# Redesigning an antibody against a MarR family regulator

The target is a DNA-binding MarR family transcriptional regulator from Actinomycetota.

Target sequence (residues named without a prefix): MEAVADTLELLRRASLVVASIEDALAGTDLTVDRWRALACIESSPGCSMSDVIDALVIPSTSATRIVDFLVEIGAIFRTVSPRDRRRTTLRLSSHGQALLRDVEPTIVGAIGVKPQSVSPL

Starting antibody Fv and first reference (heavy chain H:, light chain L:, each numbered sequentially): VH: QVQLKESGPGLVAPSQSLSITCTVSGLPLSEIFLNWVRQPPGKGLEWLGMIGLRGYATYNSTLKSRLSISKDNSKSQIFLKMNSLQTIDDARYYCVRTDFEEGYLDYWGQGTLVTVSA VL: QAVVTQESALTTSPGETVTLTCRSSTGAIRDSHLVNWVQEKPDHLFTGLIGATSNRVPGVPARFSGSLIGDKAALTITGAQTEDEAIYFCALLRLLSWVFGGGTKLTVL

This is the structural model for those sequences.
């Protein structure tokens, strides 16, 4: 069935991209999901844990481990929401932003995609 | 007022291990990030590693196999261990705070001199 | 691995403006490198001056400023004082690791 074959090829290509990015991040403190979490938080400062879970499409326990690690190394800050003291919000530190900039050329090279430099806005 | 004070053995024989302690006062160790930096005599500074809030350490990649950084938050101390010392490891060893909000290496200890004598 | 290069020595006079520079072998220095400037005075007394290119550490005199100039980072002392005679190091952040320059010995005569 062509629809099943197309889906299997998509999954195969996605797996190859993930493997390439994991290779490119070797020797750093980042996995693909740690990098994805940093990128998500950069694009949505003050986002919640549930925003990270939704954006990455991962279990809540995985998101907790990722965020805890990024706080541990000082790449992100966790703050208590003013509206709900049981909720936390997430922001990049200066070092988290630096880490993203450092790995960005490596990520772009690993996936072979042209950078979106034509629209910095 | 944050104060950092290093203490170490002074003299170490070649091929032996170095152990240095940094004692922190003025802030809870669980809330700050600390680095180890060394300065060989008459030379510049070399970053050795950093320890995170709960004890995860990152290291200078060229020295990683010989280094171990750990902490005890209840004693307000961080520790540097370096194995297989040689005379190239002669240096003054410093602990240094990183402020991740503003991006500075702001508080420096006085350093402790380590000499590896043959 | 990056090599960070600074002038080995500079001489200035009290009241003059002097600029120290910091260059990376791997390319242009950017704000993402979180350039730090650190002062060493006798005997082995280190103080942070500037972080994140231009953020002055609290208590550091306003005559110290940090910037990027072309591909380099710069520390400018506007109206140098005799007490500014010291060795100045820059540091760059790369992959959460710091790389220090060799230091510039500033003499104020």
């Amino acid at each position: 069935m062509e629809a099943v074959a197309d889906t299997l090829e998509l999954l195969r290509r996605a797996s190859l991209v993930v493997a390439s990015i994991e290779d490119a991040l070797a020797g750093t403190d980042l996995t693909v999901d740690r990098w994805r979490a940093l990128a998500c938080i950069e694009s949505s400062p003050g986002c919640s844990m549930s925003d990270v879970i939704d954006a990455l499409v991962i279990p809540s326990t995985s998101a907790t481990r990722i965020v805890d690690f990024l706080v541990e190394i000082g790449a992100i800050f966790r703050t208590v929401s003013p509206r709900d003291r049981r909720r936390t919000t997430l922001r990049l530190s200066s070092h988290g932003q630096a880490l993203l900039r450092d790995v960005e050329p490596t990520i772009v090279g690993a996936i072979g995609v042209k950078p979106q430099s034509v629209s910095p806005l | 007022q944050v104060q950092l004070k290093e203490s170490g053995p002074g003299l170490v024989a070649p091929s032996q291990s170095l152990s240095i302690t940094c004692t922190v006062s003025g802030l809870p160790l669980s809330e700050i990030f600390l680095n180890w930096v060394r300065q060989p005599p008459g030379k510049g500074l070399e970053w050795l590693g950093m320890i995170g809030l709960r004890g995860y350490a990152t290291y200078n990649s060229t020295l990683k196999s010989r280094l171990s950084i750990s902490k005890d938050n209840s004693k307000s101390q961080i520790f540097l261990k370096m194995n297989s010392l040689q005379t190239i490891d002669d240096a003054r060893y410093y602990c240094v705070r990183t402020d991740f909000e503003e991006g500075y290496l702001d508080y420096w200890g006085q350093g402790t001199l380590v000499t590896v004598s043959a | 691995q990056a090599v960070v290069t600074q002038e080995s020595a500079l001489t200035t006079s009290p009241g003059e403006t002097v600029t120290l520079t910091c260059r990376s072998s791997t390319g242009a220095i950017r704000d993402s490198h979180l350039v730090n400037w650190v002062q060493e005075k006798p005997d082995h007394l280190f103080t942070g001056l500037i972080g994140a290119t231009s953020n002055r550490v609290p208590g550091v005199p306003a005559r110290f400023s940090g910037s990027l100039i072309g591909d380099k980072a710069a520390l400018t002392i506007t109206g140098a004082q005799t007490e500014d005679e010291a060795i100045y190091f820059c540091a760059l952040l790369r992959l959460l690791s710091w790389v220090f320059g060799g230091g510039t010995k500033l003499t104020v005569l």

All structures and binding effects here are computed predictions that await experimental testing.

## Design 1

This design has lysine in place of H:Gly52, methionine in place of L:Ser32 and lysine in place of L:Leu95. The originals respectively graze Glu72, touch Arg101 and hold Asp102. Does binding suffer?

Yes, a large loss is predicted. L:Met32 meets Ala98 and Asp102, L:Lys95 leaves Asp102 to hydrogen-bond with the Gly27 backbone, and H:Lys52 gains nothing. Two heavy-chain backbone hydrogen bonds to Glu72 disappear, which may explain the decline.

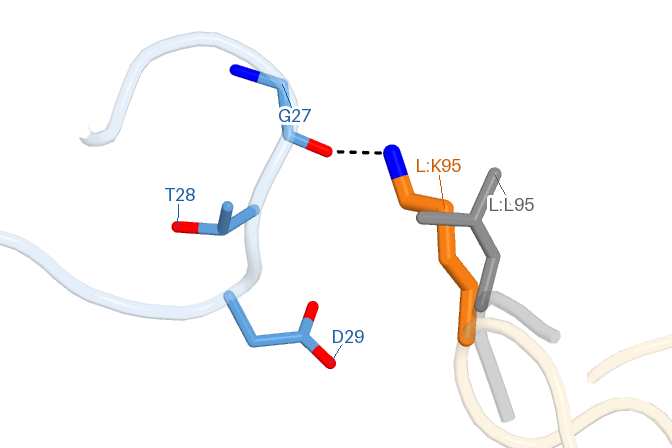
Lysine in place of L:Leu95 near Gly27, with the old binder overlaid on the new pose (old side chain gray, new orange, target blue). Only one of the repeated predictions is pictured each time, with dashes for its possible hydrogen bonds; a bond that most other predictions lack is treated as absent in the text.

## Design 2

True or false: binding strengthens with valine in place of H:Gly52, beside Glu72, and isoleucine in place of H:Phe100, which rests on Gly74, Phe77 and His95.

False; predicted binding weakens. H:Val52 reaches Ile73 and Gly74, but neighbouring hydrogen bonds to Glu72 break. H:Ile100 keeps the backbone bonds to Ser94 yet packs against Phe77 alone. Both replacements of H:Gly52 accompany lost Glu72 bonds, suggesting little room there.

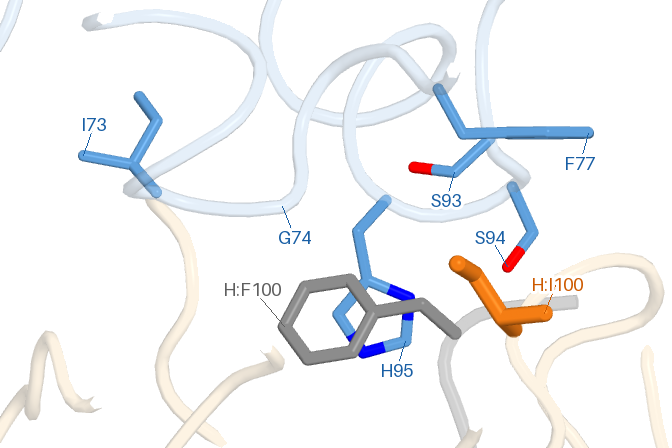
Isoleucine in place of H:Phe100, with Gly74, Phe77, Ser94 and His95.

## Design 3

Take asparagine in place of H:Tyr56, threonine in place of H:Asp99 and phenylalanine in place of H:Gly103. The tyrosine covers Phe69, Glu72 and Ile73 and hydrogen-bonds to Asp29; the others skim His95. Improvement or regression?

A large predicted regression. No reliable pose emerges, so lost aromatic packing and crowding at H:103 are only possibilities.

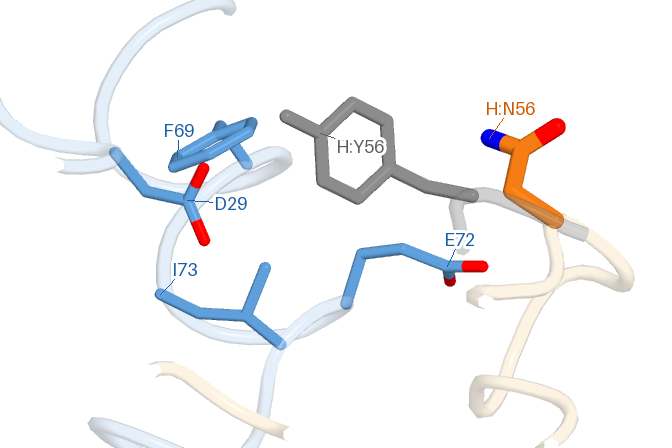
Asparagine in place of H:Tyr56, with Asp29, Phe69, Glu72 and Ile73.

## Design 4

Should we expect improvement from valine in place of H:Thr98, which touches His95, and arginine in place of L:Ser97, which has no lasting target contact?

No, expect no meaningful change. L:Arg97 forms a salt bridge with Asp29, but H:Val98 leaves His95 and L:Leu34 loses packing, perhaps cancelling the gain. The reference stays.

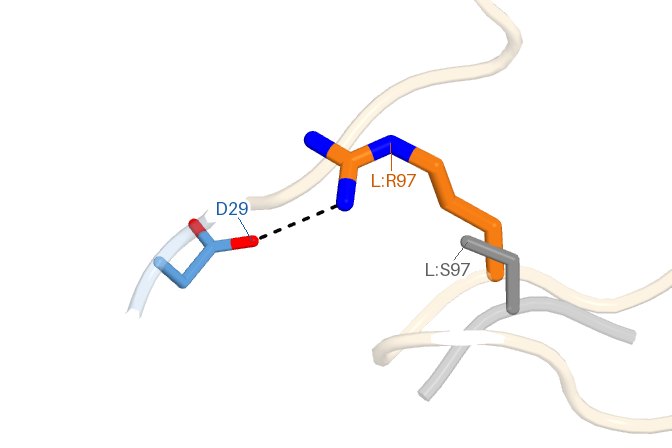
Arginine in place of L:Ser97, with Asp29.

## Design 5

Consider lysine in place of H:Arg54, leucine in place of H:Gly103 and tyrosine in place of L:Leu34. H:Arg54 holds Glu72, H:Gly103 grazes Ser94 and His95, and L:Leu34 lies against Ser94, His95 and Ala98. Is this a weaker or stronger partner?

Far weaker, by prediction, and without a dependable pose. Two enlarged side chains may crowd the helix that begins at Ser94.

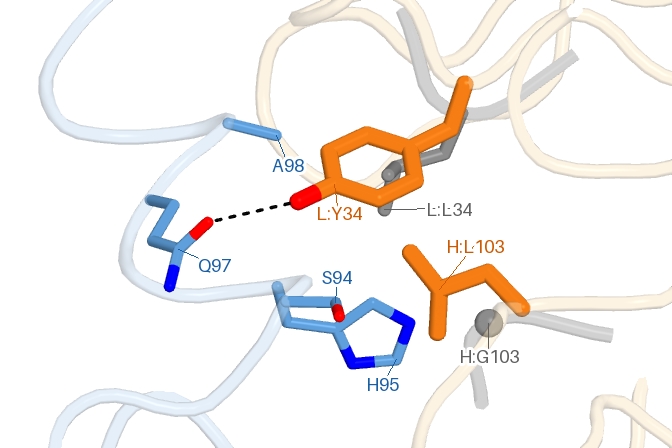
Tyrosine in place of L:Leu34 and leucine in place of H:Gly103, with Ser94, His95 and Ala98.

## Design 6

Does it hurt to put valine in place of H:Thr98, glycine in place of L:Val35 and isoleucine in place of L:Val57? Only the threonine steadily touches the target, at His95.

Yes, modelled binding suffers greatly. None of the new residues holds the target, while L:Leu34 loses His95 and L:Leu96 loses Leu99. The effect may be indirect, with glycine loosening the support for the light-chain loops.

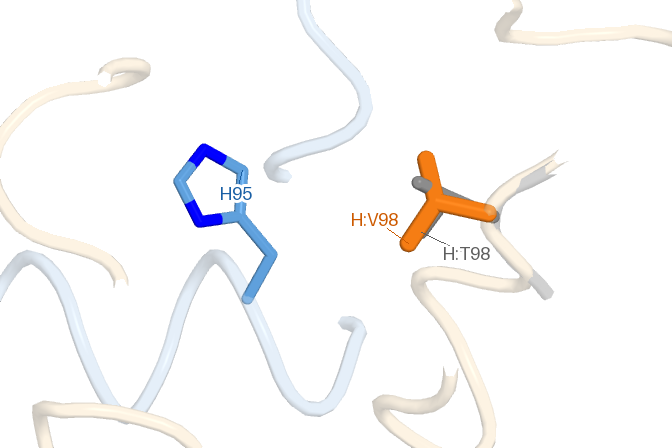
Valine in place of H:Thr98, with His95.

## Design 7

True or false: binding improves with tyrosine in place of L:Arg94, the salt-bridge partner of Asp102, and lysine in place of L:Leu96, which nestles among Ile73, His95 and Leu99.

False; computed binding is much weaker. The pose shifts, L:Tyr94 finds no steady partner, and L:Lys96 retains only Ile73. Losing a charge pair while pushing a charge into a largely hydrophobic patch is probably costly.

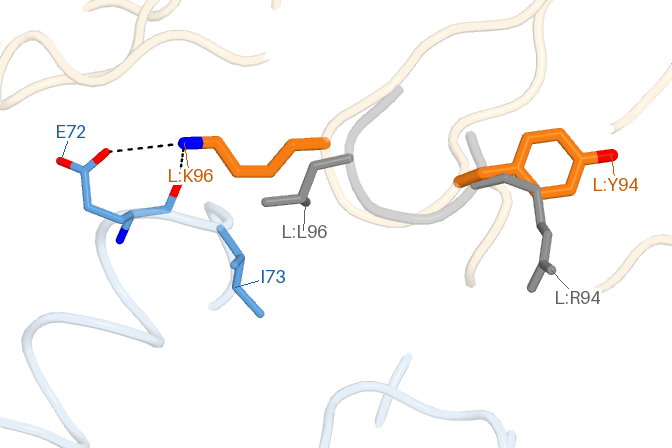
Lysine in place of L:Leu96 and tyrosine in place of L:Arg94, with Glu72, Ile73 and the old binder overlaid on the new pose.

## Design 8

Take leucine in place of H:Gly55, glycine in place of L:Ser32 and proline in place of L:Leu93. The originals contact Glu72, Arg101 and His95, respectively. Improvement or regression?

A predicted regression. H:Leu55 preserves the backbone bond to Glu72, but L:Gly32 only brushes Arg101, and both L:Pro93 and L:Leu96 come off His95. Thinner packing along this helix is a plausible cause.

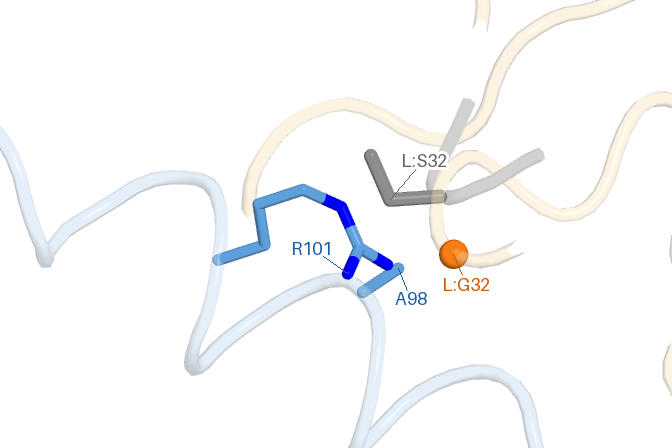
Glycine in place of L:Ser32, with Ala98 and Arg101.

## Design 9

Should we expect improvement from glutamine in place of H:Phe100 and aspartate in place of H:Glu101? Both originals touch Phe77, and the phenylalanine also contacts Gly74, Ser94 and His95.

Yes, improvement is expected, and this becomes the reference. H:Gln100 still lies against Gly74 and His95, adding hydrogen bonds to His95 and the Ile73 backbone. H:Asp101 gains a salt bridge with Arg91 and a backbone bond to Ser94. Together they seem to satisfy polar groups that a phenyl ring cannot.

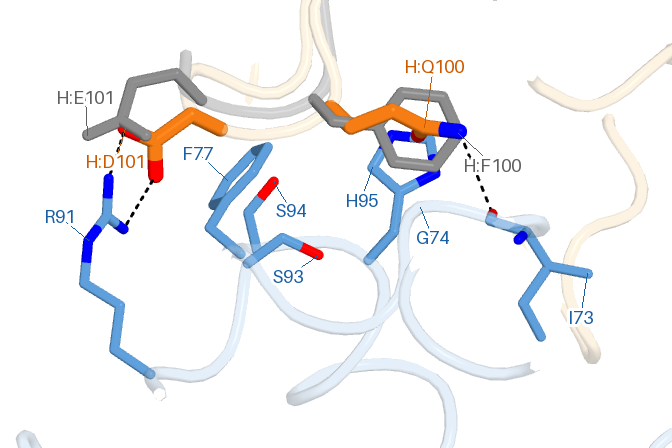
Glutamine in place of H:Phe100 and aspartate in place of H:Glu101, with Ile73, Phe77, Arg91 and His95.

## Design 10

Consider valine in place of H:Thr98, lysine in place of H:Glu102 and arginine in place of L:Ser97. The threonine touches His95, the glutamate grazes Ser94, and the serine has no steady partner. Weaker or stronger?

Stronger, by prediction, and all three carry forward. L:Arg97 pairs with Asp29 and L:Leu96 regains Ile73, while H:Val98 and H:Lys102 make little or no contact. Two of these replacements were neutral together in Design 4, so the difference may lie in the charge reversal at H:102 or the newly altered loop.

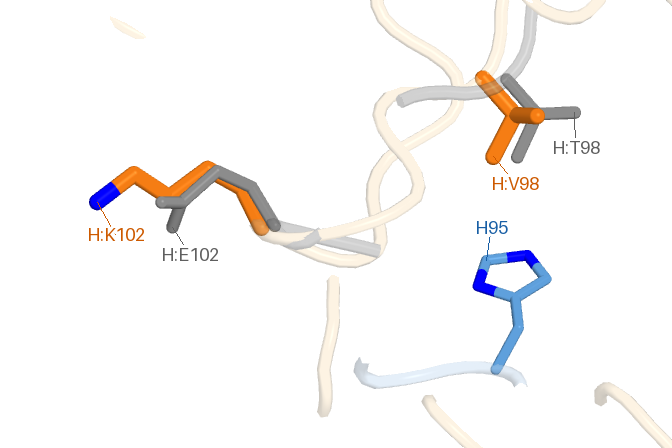
Valine in place of H:Thr98 and lysine in place of H:Glu102, with His95.

## Design 11

Does it hurt to put glutamate in place of H:Asp101, lysine in place of L:Arg94 and asparagine in place of L:Leu95? The aspartate contacts Phe77 and Arg91; the other two hold Asp102.

Yes, predicted binding suffers. H:Glu101 keeps both partners, but L:Lys94 loses the salt bridge and L:Asn95 retains only the backbone bond. Positive charge alone seems insufficient at Asp102, which may need arginine's reach.

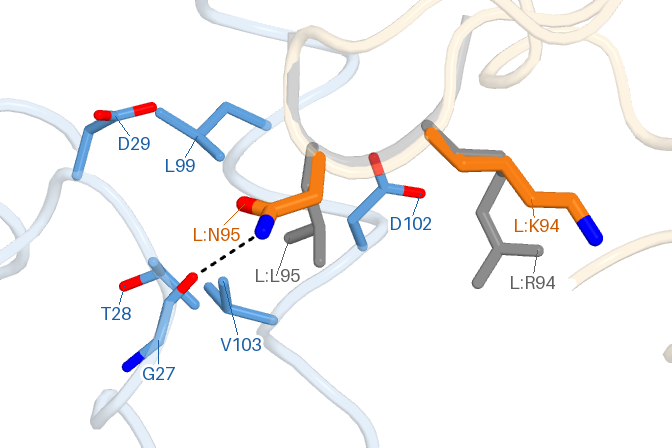
Asparagine in place of L:Leu95 and lysine in place of L:Arg94, with Thr28, Asp102 and Val103.

## Design 12

True or false: binding strengthens with proline in place of H:Leu53, which contacts Val71 and the Glu72 backbone, and glycine in place of L:Arg94, which pairs with Asp102.

False; predicted binding falls sharply. The pose is too uncertain to read, but proline lacks a backbone hydrogen-bond donor and glycine cannot form a salt bridge, so two anchors may fail together.

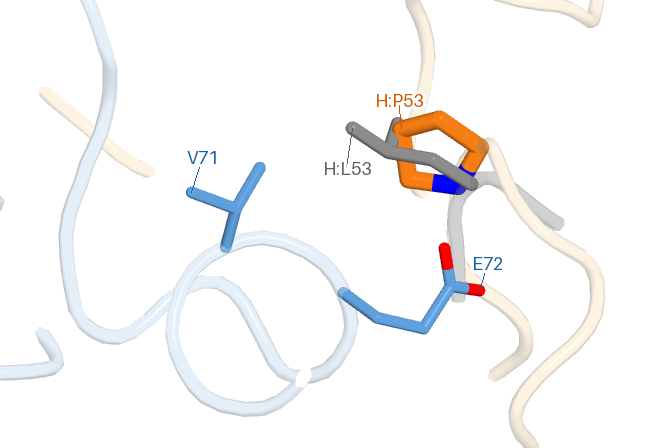
Proline in place of H:Leu53, with Val71 and Glu72.

## Design 13

Take asparagine in place of H:Tyr56, which covers Phe69, Glu72 and Ile73, and phenylalanine in place of H:Gln100, which contacts Gly74, Ser94 and His95. Improvement or regression?

A large computed regression. H:Asn56 holds only Glu72, and H:Phe100 lacks the side-chain hydrogen bond to His95. The first site appears to suit a ring better than the second, though their contributions cannot be separated.

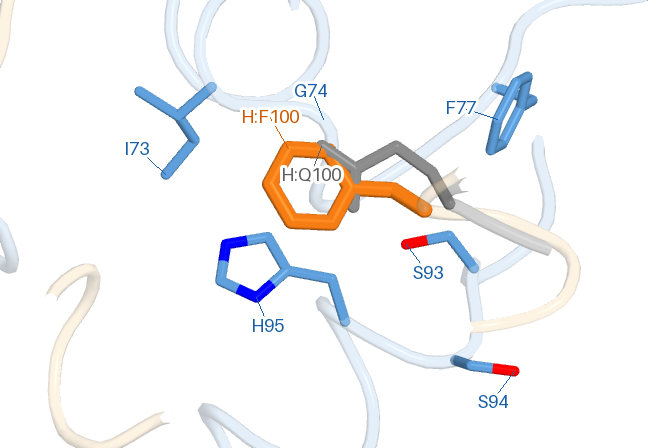
Phenylalanine in place of H:Gln100, with Gly74, Ser94 and His95.

## Design 14

Should we expect improvement from asparagine in place of both L:Arg94, paired with Asp102, and L:Leu96, set against Ile73, His95 and Leu99?

No, expect a decline. L:Asn94 hardly reaches Asp102. L:Asn96 hydrogen-bonds to Asp29 and His95, but this apparently does not repay the lost salt bridge and hydrophobic packing.

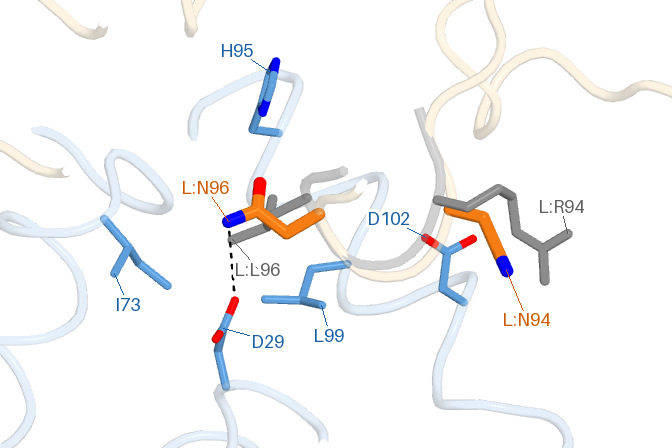
Asparagine in place of L:Leu96 and L:Arg94, with Asp29, His95, Leu99 and Asp102.

## Design 15

Consider methionine in place of H:Leu53, which holds Val71 and Glu72, and phenylalanine in place of L:Leu34, which touches Ser94, His95 and Ala98. Weaker or stronger?

Much weaker, as modelled. H:Met53 merely skims Val71 and loses the Glu72 bond, while L:Phe34 trades His95 for Gln97. Both remain hydrophobic, suggesting that shape matters at one or both sites.

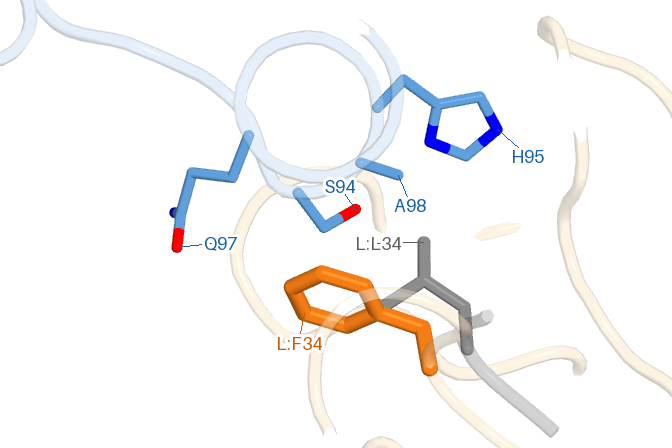
Phenylalanine in place of L:Leu34, with Ser94, His95, Gln97 and Ala98.

## Design 16

Does it hurt to put proline in place of H:Gln100, asparagine in place of L:Leu93 and phenylalanine in place of L:Leu95? The first two originals contact His95, and the third Asp102.

No, the prediction is essentially neutral, and the reference stays. H:Pro100 keeps its packing and backbone links to Ser94 and His95 but lacks glutamine's side-chain bond, and L:Asn93 leaves His95. L:Phe95 adds Thr28 and Val103, possibly compensating.

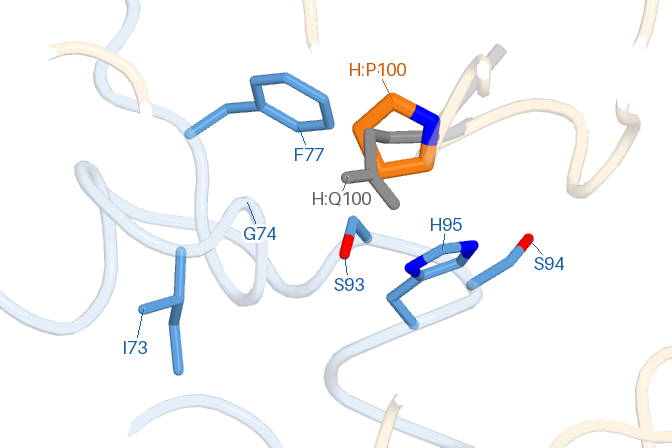
Proline in place of H:Gln100, with Gly74, Ser94 and His95.

## Design 17

True or false: binding strengthens with isoleucine in place of H:Thr58, which grazes Asp29, and leucine in place of L:Val57, which has no lasting target contact.

True, predicted binding improves, and both carry forward. H:Ile58 settles against Asp29 and Ile73, although L:Leu96 releases Ile73. Since L:Leu57 still makes no steady contact, the added hydrophobic surface at H:58 is the likelier cause, but it is not tested alone.

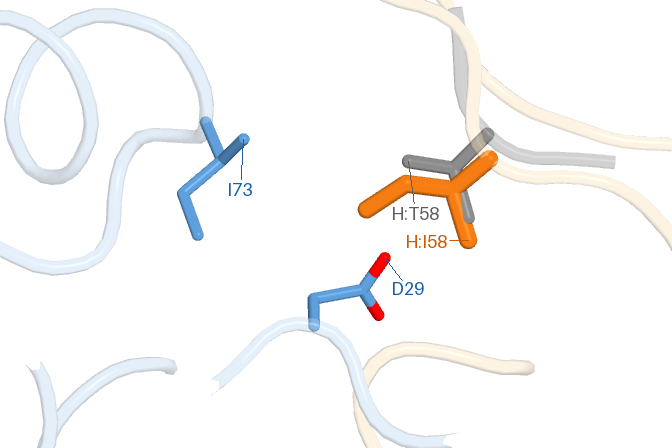
Isoleucine in place of H:Thr58, with Asp29 and Ile73.

## What this target wants

Design 17, which includes the replacements from Designs 9 and 10, is the best overall and is predicted to bind far better than the start.

Its sequence: VH: QVQLKESGPGLVAPSQSLSITCTVSGLPLSEIFLNWVRQPPGKGLEWLGMIGLRGYAIYNSTLKSRLSISKDNSKSQIFLKMNSLQTIDDARYYCVRVDQDKGYLDYWGQGTLVTVSA VL: QAVVTQESALTTSPGETVTLTCRSSTGAIRDSHLVNWVQEKPDHLFTGLIGATSNRLPGVPARFSGSLIGDKAALTITGAQTEDEAIYFCALLRLLRWVFGGGTKLTVL

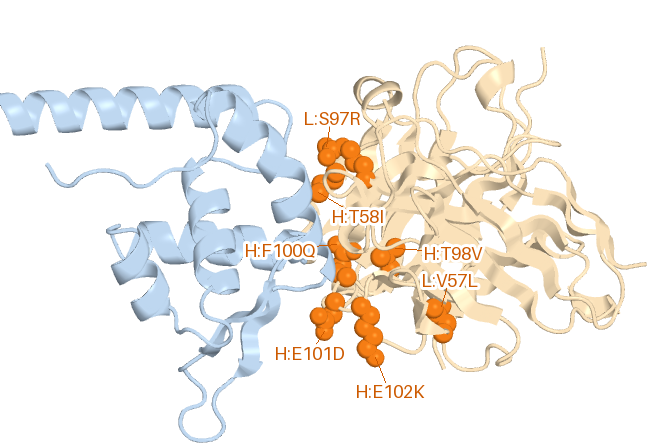
The final complex, with the target pale blue, the binder pale orange and side chains that differ from the start as orange spheres.

Because replacements come in groups, preferences at single positions are inferences. Around Phe69 to Ile73, the predictions favor backbone hydrogen bonds from H:53 through H:56 to Glu72, with leucine at H:53, tyrosine at H:56 and isoleucine at H:58. Around Ser94 and His95, they favor glutamine at H:100, though proline is tolerated in one combination, and leucines at L:34 and L:96. They also favor three charge pairs: H:Asp101 with Arg91, L:Arg94 with Asp102, and L:Arg97 with Asp29.

The predictions argue against enlarging H:Gly52 or H:Gly103, putting a ring at L:34, making L:96 polar, or giving up H:Tyr56 or L:Arg94.